Client: The target is a DUF285 domain protein from Campylobacterales: MQKKIFTLLMFALFAVFATAQEHKYHPQTEAELKALVEDLSINLGAIDTSKITDMSELFYETERQDFSGIETWDVSKVENMRWMFRDAKSFNQNINSWNVSKVENMSDMFLGATSFNQPLDKWNVSHVEYMSAMFSGAKSFNQNINSWDVSNVLDMSAMFSEAKSFNQPLDKWDVSNVGIMESMFSGATSFNQPLDKWNVSNVRNMECMFSITKSFNQNINSWDVSNVRNMRYMFAKAISFNQPLDKWNVSNVEDMSDMFLFAKSFNQNINSWNVSKVKNMYGMFSGATSFNQPLDKWNVSNVESMSYMFSGAESFNQNINSWNVSKVEFMNNMFLLAKSFNQNINSWDVSKVGRNMSYMFESSPLEKNPPQWFKK

The starting design is a 63-residue minibinder: MMSKEELTDRLEELEIFVFKVYVFFHEIYEEFEKRGMSDEALEKVGNKLGELFELIDALEEML

Where do they meet?

Consultant: Binder helix 1 runs across target loops from K139 and K164, past I212 and Y233, to F330. Helix 2 lies alongside, meeting target K237, F262, Y308 and Y359. Every residue numbered above 63 is the target's. All structures and binding effects here are computed predictions, not measurements. Each trial builds on the baseline, the best design so far.

Client: Could E43→N give the binder a tighter hold on the target?

Consultant: Yes, a tighter hold is predicted. On helix 2, asparagine keeps the glutamate's hydrogen bond to target N333 and its contact with Y359, and adds a backbone hydrogen bond with Y308. A shorter, neutral amide may fit these loops better. This becomes the baseline.

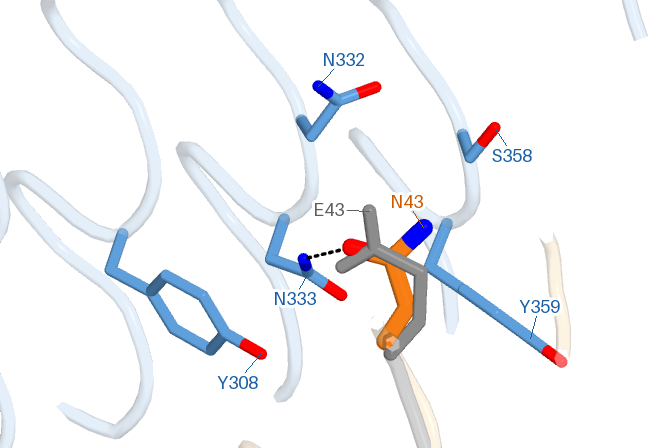
E43→N, with the old side chain gray, the new one orange, and target Y308, N333 and Y359 blue. Each close-up shows one of several predicted models, with close polar atoms joined by dashes; some don't hold up in repeat predictions, and the text doesn't count them.

Client: Does binding survive E12→Y/D57→I intact?

Consultant: No, predicted binding weakens. On helix 1, Y12 trades a hydrogen bond to target T189 for one to the G187 backbone. On helix 2, I57 still touches K264 but loses the aspartate's salt bridges to K237 and K264. That is a plausible cost, though this trial cannot separate the mutations. Neither is kept.

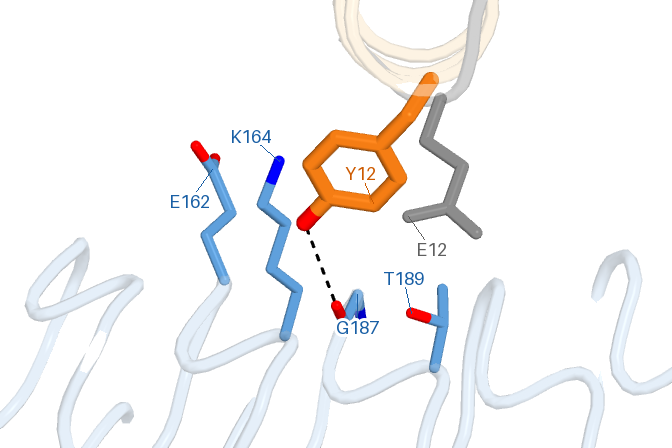
E12→Y beside target K164, G187 and T189.

Client: What does E40→D do to affinity for the target?

Consultant: It leaves predicted affinity about the same. This helix 2 glutamate only grazes target Y359, while the shorter aspartate forms a hydrogen bond to it without evident benefit. The baseline keeps E40.

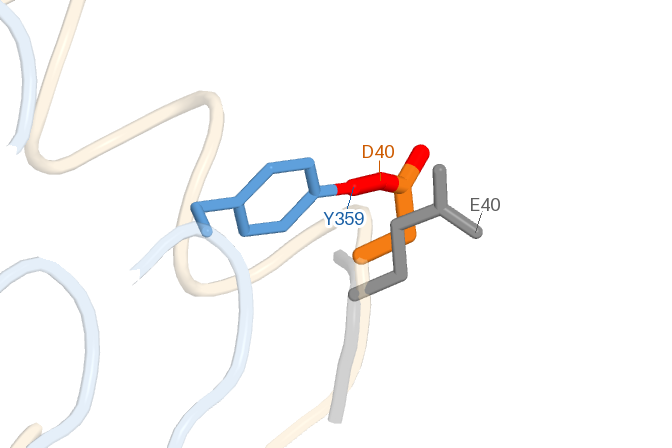
E40→D beside target Y359.

Client: Could N47→A/F53→R tighten the hold?

Consultant: No, the modelled hold is far looser. On helix 2, A47 loses the hydrogen bond to target Y308, and R53 keeps the phenylalanine's contact with F262 but not K237. The binder also moves, breaking the D9 salt bridge to K164 and the E12 contacts with T189. Arginine may be unwelcome near a lysine, but either mutation could contribute. Both are dropped.

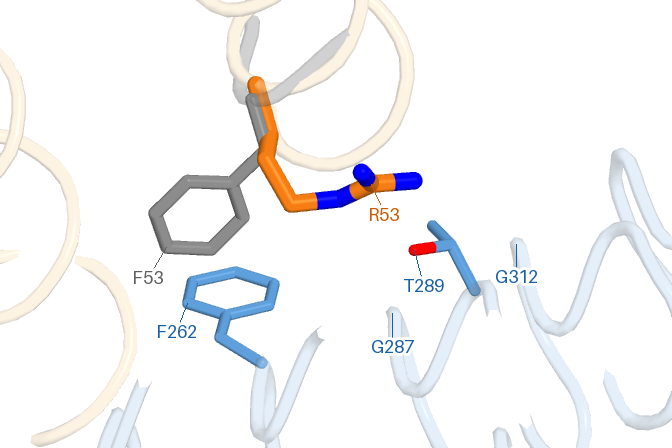
F53→R near target F262, G287 and T289, with the old binder laid onto the new pose.

Client: Does binding survive I16→V/E40→D?

Consultant: Yes, essentially intact in the prediction. The smaller V16 on helix 1 still meets target E162 but no longer reaches I212, and D40 only brushes Y359. Binder H26 also loses its packing against Y233. These losses seem tolerable, but the baseline stays.

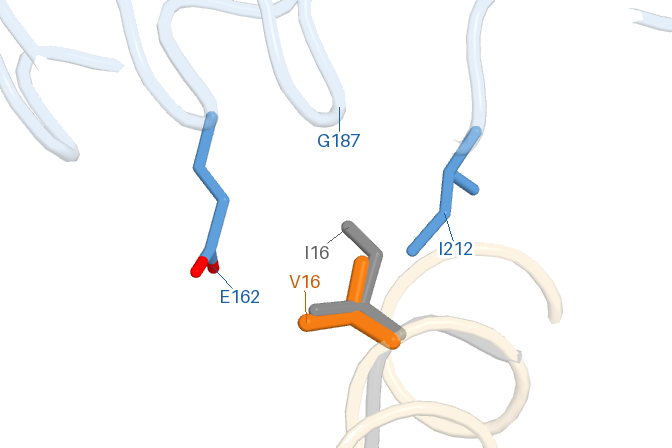
I16→V among target E162, G187 and I212.

Client: How does V23→K affect affinity?

Consultant: Computed affinity hardly changes. Lysine rests against target Y233 as the helix 1 valine does, perhaps because its hydrocarbon stem offers a similar surface. V23 stays.

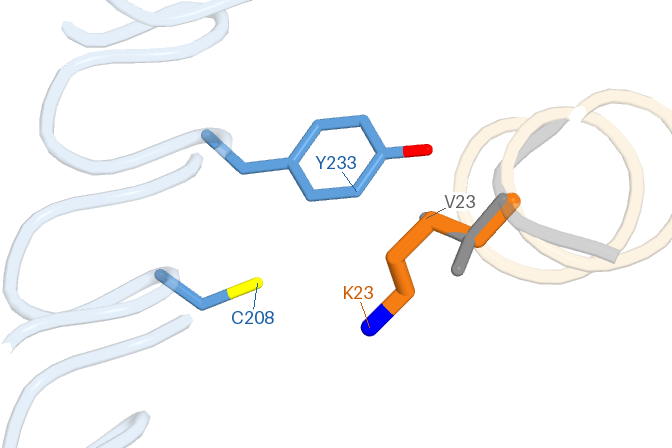
V23→K near target C208 and Y233.

Client: Could Y29→I give a firmer grip?

Consultant: No, the predicted grip is looser. This helix 1 tyrosine spans target Y282 and Y308, whereas isoleucine reaches only Y282. The hydrogen bonds from binder E33 to N332 and from N43 to N333 also disappear, suggesting that the large ring helps organize its surroundings. Y29 remains.

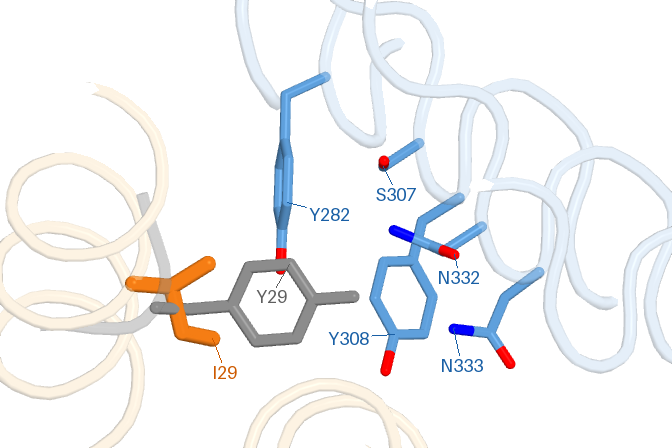
Y29→I with target Y282, Y308, N332 and N333.

Client: Does binding come through F19→Y intact?

Consultant: No, it is predicted to weaken greatly. F19, on helix 1, nestles among target S211, I212, Y233 and A236. Tyrosine loses the Y233 contact, and nearby binder Y22 loses both Y233 and its hydrogen bond to D258. The likely reading is a snug pocket that cannot accommodate an added hydroxyl. The baseline keeps F19.

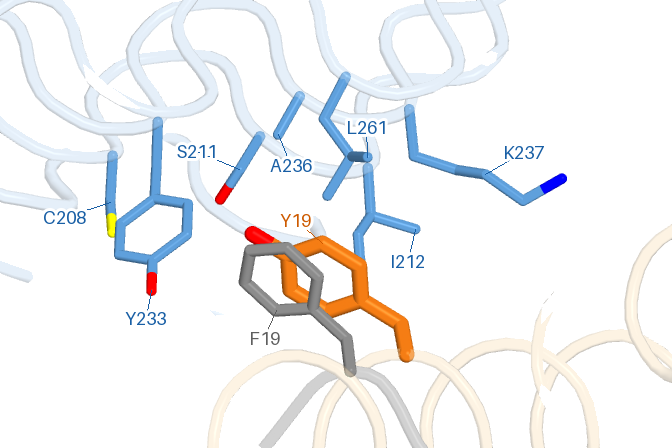
F19→Y among target S211, I212, Y233 and A236.

Client: What does E33→K do to affinity?

Consultant: It reduces predicted affinity. Late in helix 1, E33 forms hydrogen bonds to target S307 and N332 and lies against F330. Lysine retains only F330, and binder Y29 loses touch with Y308. The site appears to want a hydrogen bond acceptor, which the lysine side chain lacks. The mutation is dropped.

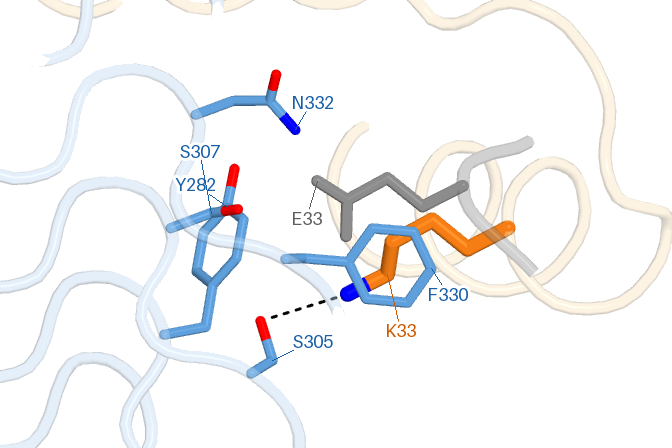
E33→K near target S307, F330 and N332.

Client: Could E33→L make the hold tighter?

Consultant: No, a looser hold is expected. Leucine also keeps F330 and forfeits both hydrogen bonds. Binder E30 finds target S305 and S307 but gives up its salt bridge to R232, while H26 loses its hydrogen bond to Y233. Since neutral and positive replacements both fall short, the missing carboxylate probably matters. E33 stays.

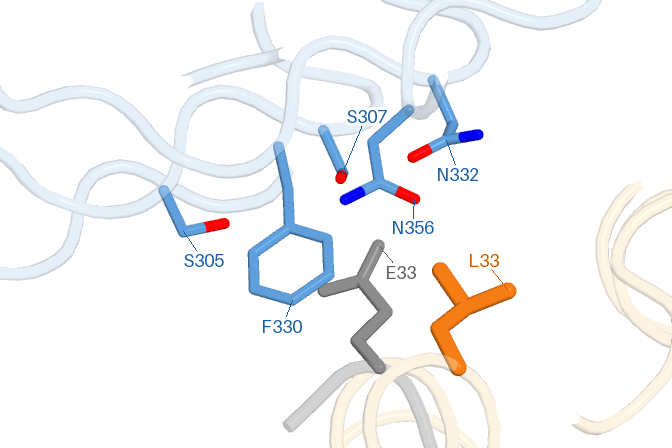
E33→L near target S305, S307, F330 and N332.

Client: Does binding survive E12→R/N43→D intact?

Consultant: No, modelled binding weakens, and the contacts do not explain why. R12 preserves the hydrogen bond to target T189, and D43 keeps the asparagine's contacts while adding a hydrogen bond to S358. Both mutations alter charge, which might matter, but neither can be singled out. The baseline stands.

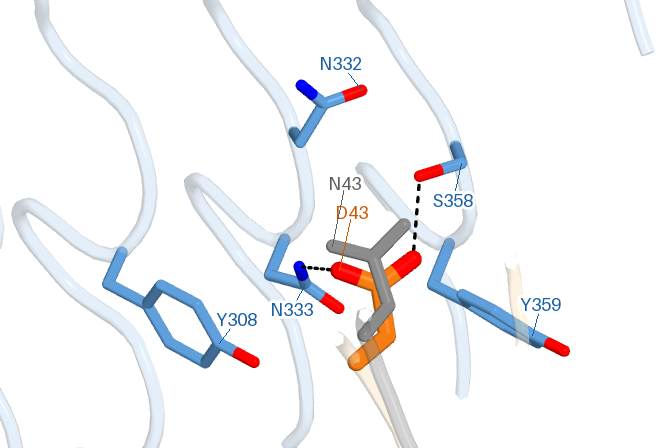
N43→D with target Y308, N333, S358 and Y359.

Client: What happens to affinity with F19→S/K34→Q?

Consultant: Predicted affinity falls sharply. The small S19 touches only target I212, and binder Y22 again loses D258. K34, also on helix 1, merely skims F330, and glutamine has no lasting contact. Given the F19→Y trial, the emptied pocket is the likelier cause. Neither mutation is kept.

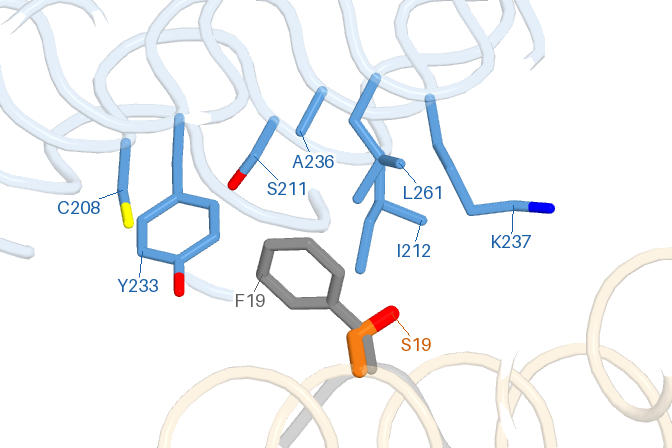
F19→S among target S211, I212, Y233 and A236.

Client: Could S38→V/G50→L give the binder a tighter hold?

Consultant: Yes, the computed hold is tighter. G50 on helix 2 hardly reaches target F262, whereas leucine settles against both F262 and Y308. In the binder's loop, position 38 makes only glancing contact before and after. N43 exchanges its backbone hydrogen bond with Y308 for a bond to S358. Filling space beside the aromatic rings plausibly helps, although L50 is not tested alone. Both mutations join the baseline.

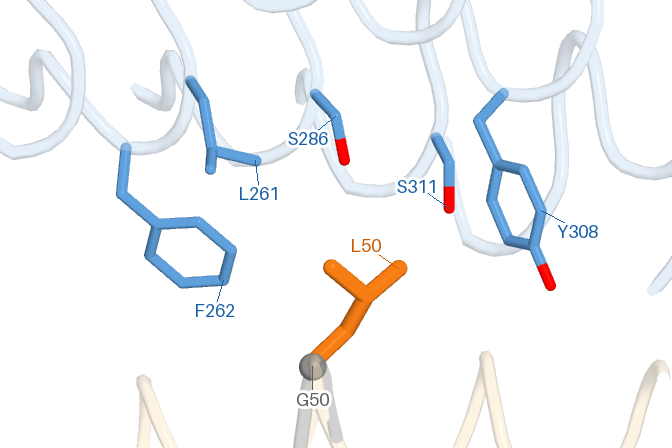
G50→L with target L261, F262 and Y308.

Client: Does binding survive E12→Y by itself?

Consultant: Yes, predicted binding is about the same. Tyrosine gives up the hydrogen bond to target T189 and leans on T189 and K214. This points toward D57→I as the cost in the earlier pair, though the baseline now differs. E12 stays.

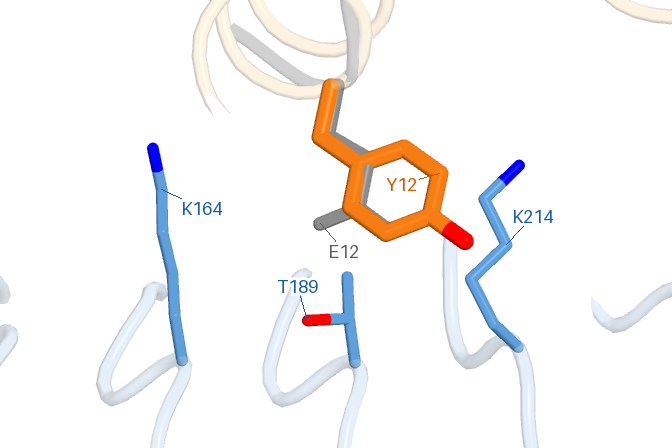
E12→Y beside target K164, T189 and K214.

Client: What does E27→A/N47→E do to affinity?

Consultant: It leaves expected affinity much as it is. A27 on helix 1 loses a faint contact with target R232. E47 loses the hydrogen bond to Y308, while binder E54 gains a salt bridge to K264. The N47 bond thus looks dispensable here, which casts some suspicion on F53→R in the earlier trial. The baseline is unchanged.

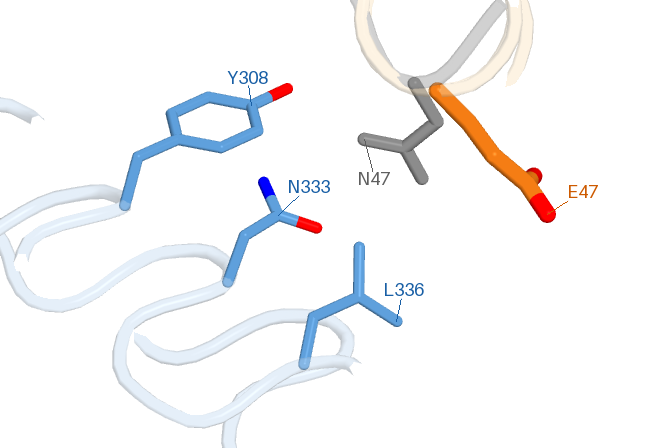
N47→E near target Y308, N333 and L336.

Client: Could F53→L/D57→I strengthen the hold?

Consultant: No, the predicted hold loosens. L53 keeps target F262 but loses K237, and I57 forfeits both salt bridges without finding a stable partner. The binder moves, again separating D9 from K164 and E12 from T189. Such movement accompanies both F53 replacements, so the ring may help seat the binder, though it is never changed alone. Both mutations are dropped.

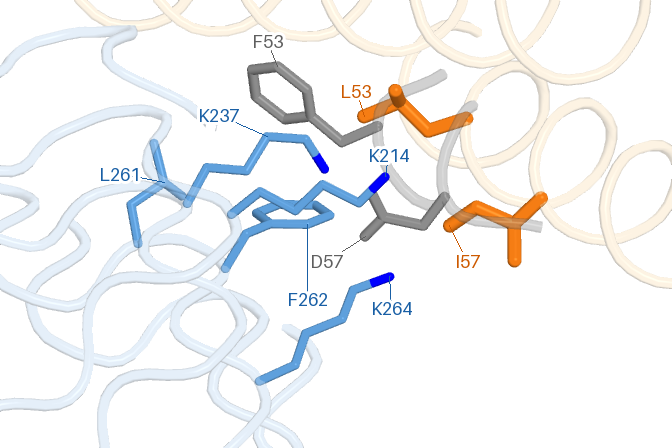
F53→L/D57→I with target K237, F262 and K264.

Client: Which design comes out best overall?

Consultant: The one carrying S38→V/E43→N/G50→L, predicted to bind far better than the start, with a confidently modelled interface: MMSKEELTDRLEELEIFVFKVYVFFHEIYEEFEKRGMVDEALNKVGNKLLELFELIDALEEML

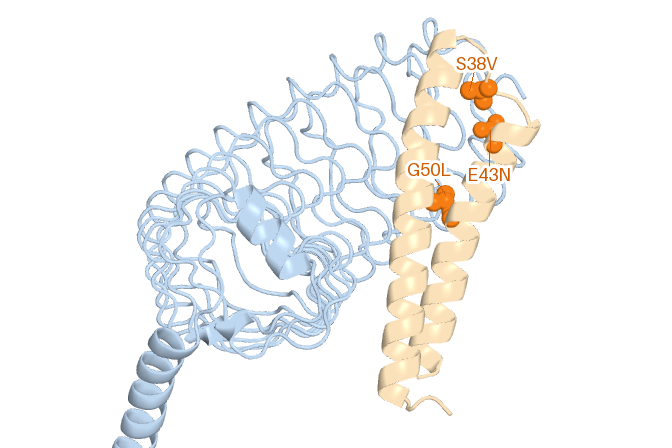
The whole final complex, with the target pale blue, the binder pale orange and side chains that differ from the start as orange spheres.

Client: So what does this target want from a binder?

Consultant: On helix 1, the predictions favor phenylalanine at 19, with Y22 bonded to target D258, a large aromatic at 29, and a carboxylate at 33 for S307 and N332. On helix 2 they favor asparagine at 43 and, judging from paired mutations, leucine at 50 together with loop V38, phenylalanine at 53, and an acid at 57 facing target K237 and K264. Binder positions 12, 16, 23, 27, 40 and 47 each tolerate some change. The predictions argue against adding a hydroxyl to F19 or shrinking it, replacing the rings at 29 or 53, and removing the negative charge at 33 or 57.